# Designing a minibinder for a SnoaL-like protein

The target is a bacterial SnoaL-like domain-containing protein.

Target sequence: MDLVQRIQLLEDREKIKELRATYCFLVDDDQYTELVNDHFTLDSGCDFRSRMTGFEPMVSKGREQILSFFQEVVASLLKDMTHTTHNHRIIIDGNQASGDCYFELTAREANSSVPMVGAGRYHDEYQKVGDTWQFSRRNADIFHIVPLNQGW

Starting binder: DEELERRLKSIIRLGRIILKQVDKAIKEIENQEEGELAAEAAAAFQRSLYQRFMDRVEELKEDLSDDDREELEELAEEVEKGYKRFQKAIAQ

Predicted structure:
């Protein structure tokens, strides 16, 4: 692999990490239309799962269902969110990539304002579109989202 | 119109998710598969989803055709019954 190719892989890796960060900012700022239209591919998907009591897998296919998931489910559960991603593992293969990371969050429960904490993992697939990267999949395994004062 | 139909599909999807989740949660609580903390977190989760669903039903129903409104109200009744069963299960 020549020097130009090595530099391009490093740049692509950093762009994917920035995409992961942009997701967090846009979700936390309730900018769901921008998130979905600018950072998810047309035929993208999400699969959000948890071992929390009663949690049914939430599968969204395409931008319309992903947007509805954020607007109806995420916004109804949490407000004042700060969430972050860590421990990035990324594999790049040309214009496609995959990877995982941990996430952690603090928030308030949307109706009661009770302080909440959460953690989980994202398992992602990405597509290069022009000189940018977009999610083609974002799957989540949510370990917990619980009241801070109760613990886990 | 297209926007109204999109909102209706979204609300129906949310209502069906709530029904599946309350049934699953009731079984898990009754089988003592999670601790008391897990049940409390589930209660907050389901209350927020239920409240969002009922708010959306109220917002949309006056704009719907009579047939669509009747179907949505039937779903809302089913969701309310399921949520009340869930509330009883967590009170034990």
């Amino acid at each position: 692999m020549d020097l130009v190719q090595r530099i391009q892989l490093l740049e692509d890796r950093e762009k994917i990490k920035e995409l992961r960060a942009t997701y967090c900012f846009l979700v936390d700022d309730d900018q769901y239309t921008e998130l979905v239209n600018d950072h998810f591919t047309l035929d993208s998907g999400c699969d959000f799962r948890s071992r929390m009591t009663g949690f049914e897998p939430m599968v969204s296919k395409g931008r319309e269902q992903i947007l509805s998931f954020f607007q109806e489910v995420v916004a109804s559960l949490l407000k004042d969110m700060t969430h972050t991603t860590h421990n990035h593992r990324i594999i790049i293969d040309g214009n496609q990539a995959s990877g995982d990371c941990y996430f952690e969050l603090t928030a308030r429960e949307a109706n009661s304002s009770v302080p909440m904490v959460g953690a989980g993992r994202y398992h992602d697939e990405y597509q290069k579109v022009g000189d940018t990267w977009q999610f083609s999949r974002r799957n989540a395994d949510i370990f917990h989202i619980v009241p801070l004062n109760q613990g886990w | 119109d297209e926007e109204l139909e999109r909102r209706l599909k979204s609300i129906i999807r949310l209502g069906r998710i709530i029904l599946k989740q309350v049934d699953k949660a009731i079984k898990e609580i009754e089988n003592q598969e999670e601790g008391e903390l897990a049940a409390e977190a589930a209660a907050a989760f389901q209350r927020s989803l239920y409240q969002r669903f009922m708010d959306r039903v109220e917002e949309l129903k006056e704009d719907l055709s009579d047939d669509d409104r009747e179907e949505l109200e039937e779903l809302a009744e089913e969701v309310e019954k399921g949520y009340k069963r869930f509330q009883k299960a967590i009170a034990q």

Every structure and outcome here is a model's prediction, untested by experiment.

## 1. Binder position 13

Is the R13F variant expected to keep, gain or lose binding to the target?

Result: Likely to gain a great deal, so it becomes the incumbent, our best design so far.

On the binder's first helix, R13 hydrogen-bonds to target S60 and the backbone of V59 and Q65. Phenylalanine instead lies against target Q65, S68 and F69, suggesting that this patch rewards nonpolar surface over hydrogen bonds. Despite some losses elsewhere, binder L14 and I17 now reach target E72 and M58, respectively, and binder S10 bonds to E72.

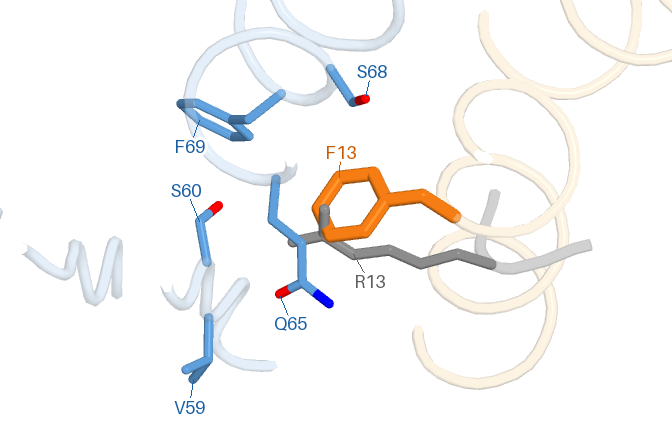
R13F beside target V59, S60, Q65, S68 and F69, with the old side chain gray, the new one orange and target residues blue. The close-ups each come from a single predicted structure, whose polar contacts are dashed; some don't hold up in repeat predictions, and the text doesn't count them.

## 2. Binder positions 10 and 28

If we make S10M+E28Y, do we lose affinity?

Result: Yes, predicted affinity falls sharply.

The binder adopts a different pose. S10's hydrogen bonds to target S68 and E72 give way to methionine contacts with M58 and V73. Farther along the helix, E28 bonds to the target's G54 backbone, whereas tyrosine lies against Q150, G151 and W152. Either bulky replacement could be responsible.

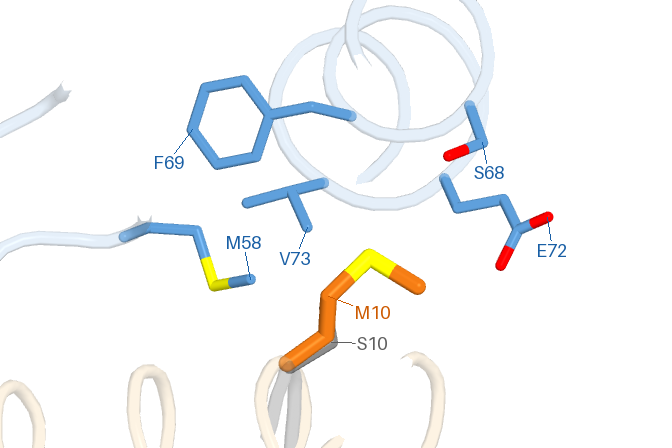
S10M with target M58, S68, F69, E72 and V73, the old binder overlaid on the new pose.

## 3. Binder positions 10 and 25

Suppose someone swapped in S10N+A25N. Would that be an upgrade for binding?

Result: No, a large predicted downgrade.

N10 still hydrogen-bonds to target S68, adds Q71 and merely rests against E72. N25 presses on target G54, which alanine only grazes. Crowding is possible, but the contacts offer no clear explanation.

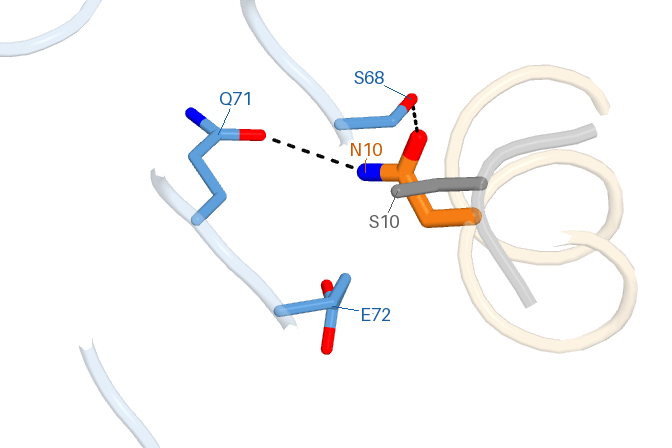
S10N near target S68, Q71 and E72.

## 4. Binder position 10

Should S10P keep, gain or lose binding?

Result: Likely to lose binding.

Proline touches target E72 but lacks the hydroxyl that bonds serine to E72 and S68. It also tends to distort helices, so both effects may contribute.

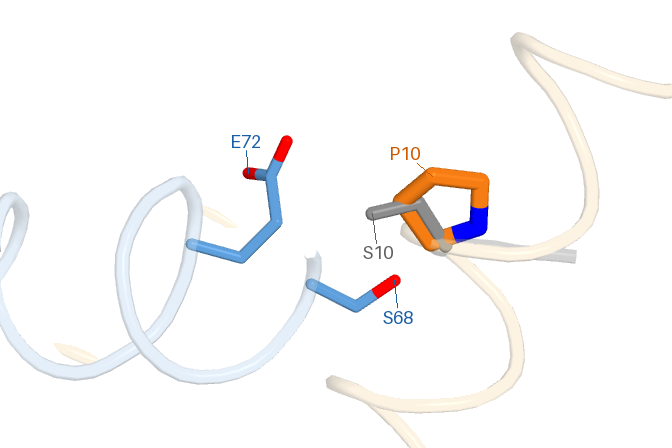
S10P near target S68 and E72.

## 5. Binder positions 13 and 24

Does making F13T+K24V cost us affinity?

Result: Yes, predicted affinity drops steeply.

No reliable binding pose emerges. Threonine removes the ring covering target Q65, S68 and F69, and valine shortens a side chain that reaches target G54 and E56. Given variant 1, losing the ring is a plausible cause, though K24V may share the blame.

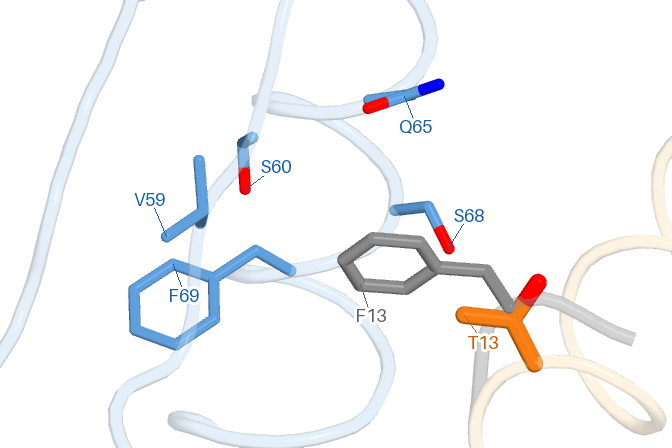
F13T with target V59, S60, Q65, S68 and F69.

## 6. Binder positions 34 and 45

Would swapping in E34I+F45V be an upgrade for binding?

Result: Yes, a predicted upgrade, and both substitutions join R13F in the incumbent.

In the binder's loop, isoleucine keeps glutamate's contact with target T53 without the charge. On the second helix, valine retains phenylalanine's contacts with target F55 and L77 but gives up M58. We cannot divide the credit. Binder S10 also loses its bond to target E72, which therefore seems dispensable.

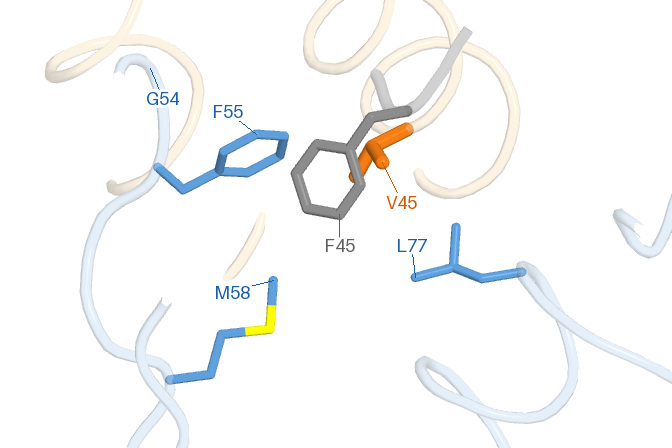
F45V among target G54, F55, M58 and L77.

## 7. Binder position 44

Do we expect A44I to keep, gain or lose binding?

Result: Likely to keep it, and the incumbent stays.

A44, on the second helix, has no consistent partner, while isoleucine reaches target E109. Binder L37 and E40 also pick up target W152 and Q150, respectively. Extra contacts need not help, and a nonpolar group may gain little beside a charged one.

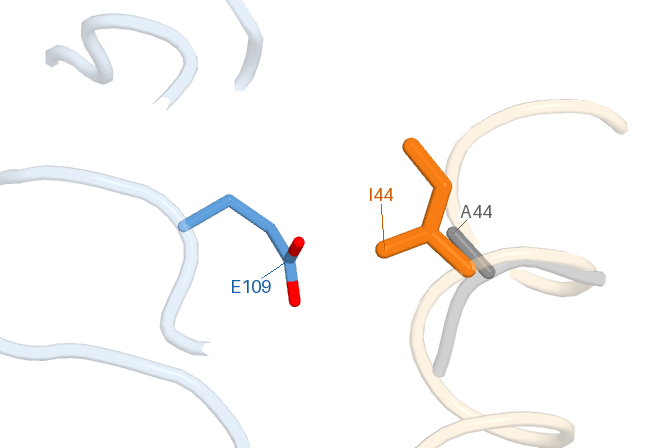
A44I next to target E109.

## 8. Binder positions 13 and 25

If we make F13R+A25K, do we lose affinity?

Result: Yes, the predicted loss is large.

Arginine recovers its original hydrogen bonds to target V59, S60 and Q65 at the expense of the ring's packing. K25 meets target G54 and bonds to the T53 backbone, while binder I34 leaves T53. Reversing variant 1 could explain the loss, so lysine's own effect is uncertain.

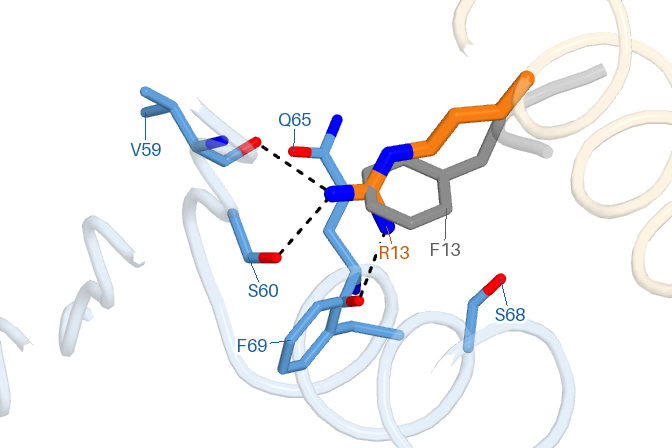
F13R beside target V59, S60, Q65, S68 and F69.

## 9. Binder position 21

Suppose we swapped in Q21N. Would binding improve?

Result: No, a predicted downgrade.

Q21, on the first helix, hydrogen-bonds to the target's E56 backbone and lies against E56 and M58. Asparagine, one carbon shorter, contacts F55 instead. Binder E28 also loses its bond to target G54, and binder I34 its contact with T53. Reach appears to matter as much as having an amide.

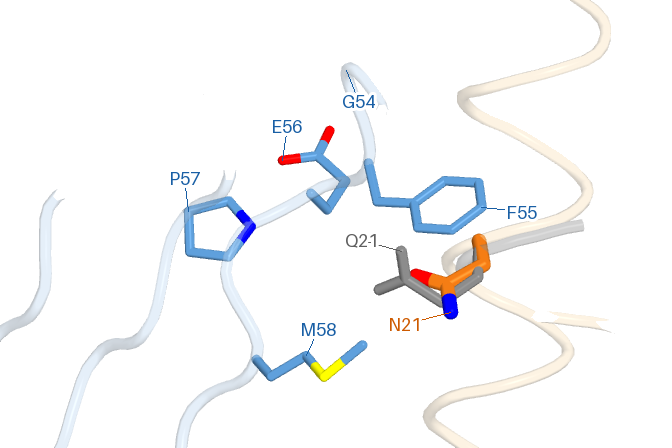
Q21N along target G54, F55, E56, P57 and M58.

## 10. Binder position 34

Is I34K expected to keep, gain or lose binding?

Result: Likely to lose binding.

Lysine still touches target T53. Binder K24 gains a salt bridge to target E56, but binder K24 and V45 both lose target F55. That lost packing, or a charge beside T53, may outweigh the new polar contacts.

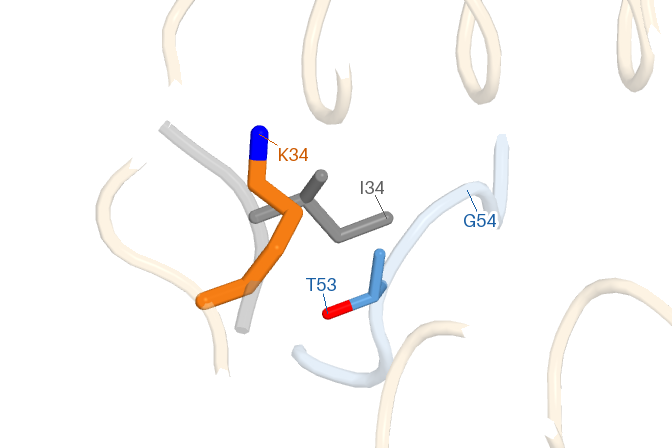
I34K near target T53 and G54.

## 11. Binder positions 6 and 38

If we make R6K+A38S, does affinity suffer?

Result: No, predicted affinity is kept, and the incumbent stays.

Both arginine and lysine at position 6 only brush target E64. On the second helix, serine turns a glancing contact with target T53 into hydrogen bonds to its side chain and backbone. These may do little more than replace bonds to water.

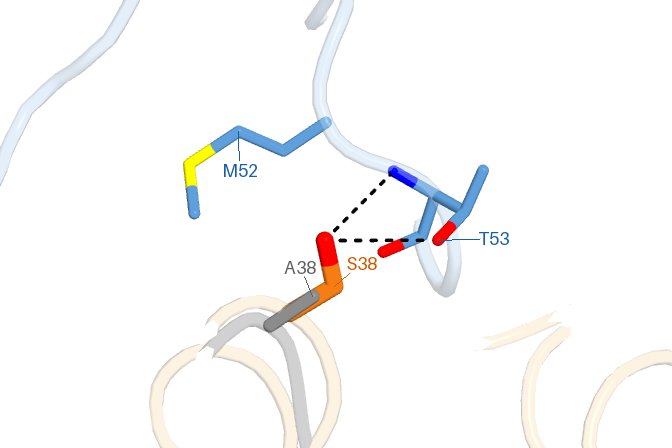
A38S beside target M52 and T53.

## 12. Binder positions 13 and 42

Would F13E+A42L be an upgrade for binding?

Result: No, a downgrade is predicted.

Glutamate abandons the ring's patch and scarcely reaches target V59. L42 sits more firmly than alanine against target G54 and F55, but binder E28's bond to G54 and binder I34's contact with T53 disappear. The missing ring is again a likely cause, with leucine's contribution unresolved.

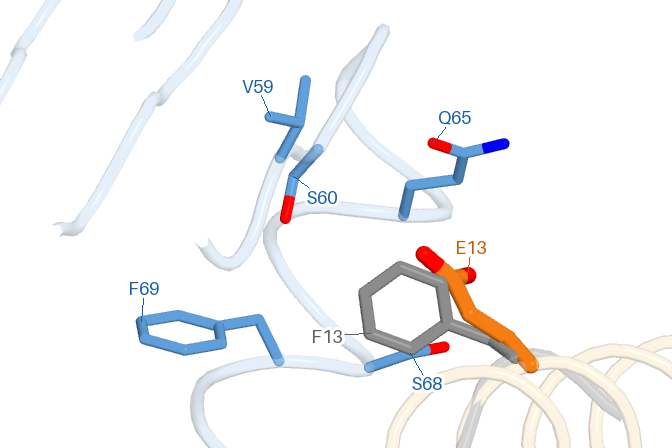
F13E with target V59, S60, Q65, S68 and F69.

## 13. Binder positions 21 and 41

Should Q21Y+A41T keep, gain or lose binding?

Result: Likely to lose a great deal.

Tyrosine covers target F55, E56 and M58 but lacks glutamine's bond to the E56 backbone. On the second helix, threonine gives up alanine's contact with target F55 and only skims Q150. Either loss could matter.

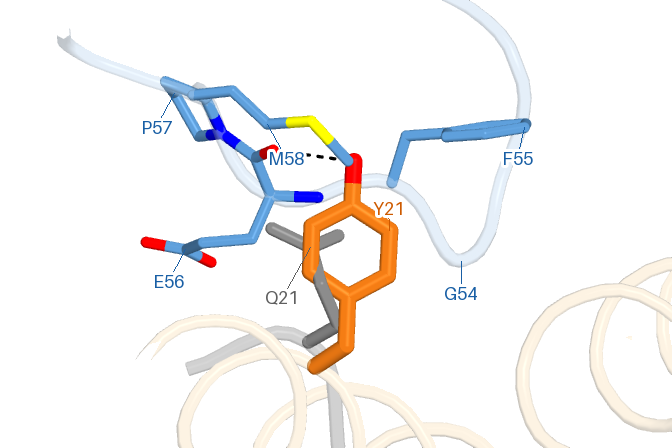
Q21Y along target G54, F55, E56, P57 and M58.

## 14. Binder position 34

If we make I34M, do we lose affinity?

Result: No, predicted affinity holds about level, and isoleucine stays.

Methionine only grazes target T53 and G54, so close packing here seems optional. Set beside lysine's result, this suggests that being uncharged matters more than exact shape.

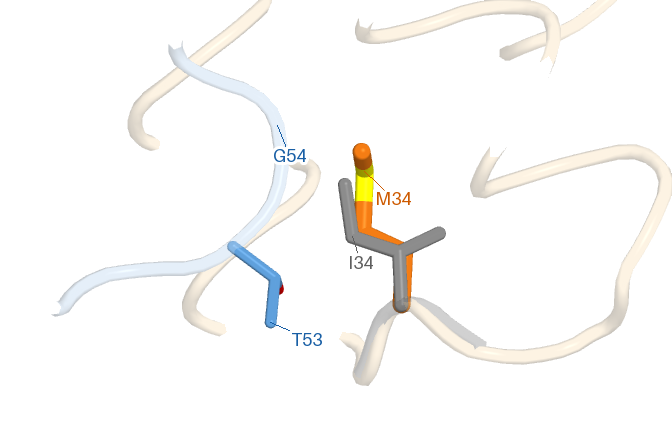
I34M near target T53 and G54.

## 15. Binder positions 21 and 25

Suppose someone swapped in Q21A+A25I. Would that be an upgrade?

Result: No, a large predicted downgrade.

A21 still touches target E56 but loses the backbone bond and M58. I25 presses on target G54, and binder K24 loses target F55. Both the missing amide and the added bulk are plausible causes.

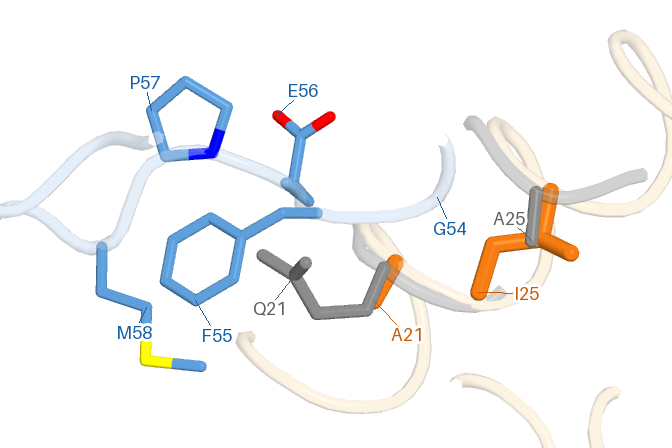
Q21A+A25I along target G54, F55, E56, P57 and M58.

## What this target wants

The best design is variant 6, carrying R13F+E34I+F45V. It is predicted to bind far better than the starting binder, with a confidently modelled interface.

Best design: DEELERRLKSIIFLGRIILKQVDKAIKEIENQEIGELAAEAAAAVQRSLYQRFMDRVEELKEDLSDDDREELEELAEEVEKGYKRFQKAIAQ

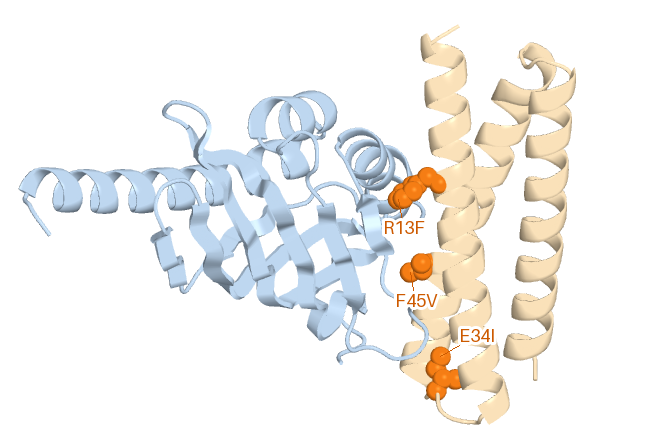
The final complex, with the target pale blue, the binder pale orange and side chains that differ from the start as orange spheres.

The predictions most clearly favor an aromatic ring at binder position 13, against target Q65, S68 and F69. They also favor glutamine at 21, reaching the target's E56 backbone, serine at 10, bonding to target S68, and an uncharged, nonpolar residue at 34, near target T53.

On the second helix, binder A41, V45 and L49 supply nonpolar contacts across target F55, V73 and L77. Binder S48 bonds to target E109 and N111, and binder R52 and R56 form salt bridges with target E72. None of these is tested alone.

The predictions disfavor polar or charged replacements at binder position 13, proline at 10, a shorter amide at 21 and lysine at 34. Every variant enlarging binder A25 beside target G54 fares much worse, though always alongside another substitution, so alanine is the cautious choice. Added contacts at binder positions 38 and 44 bring no clear predicted gain.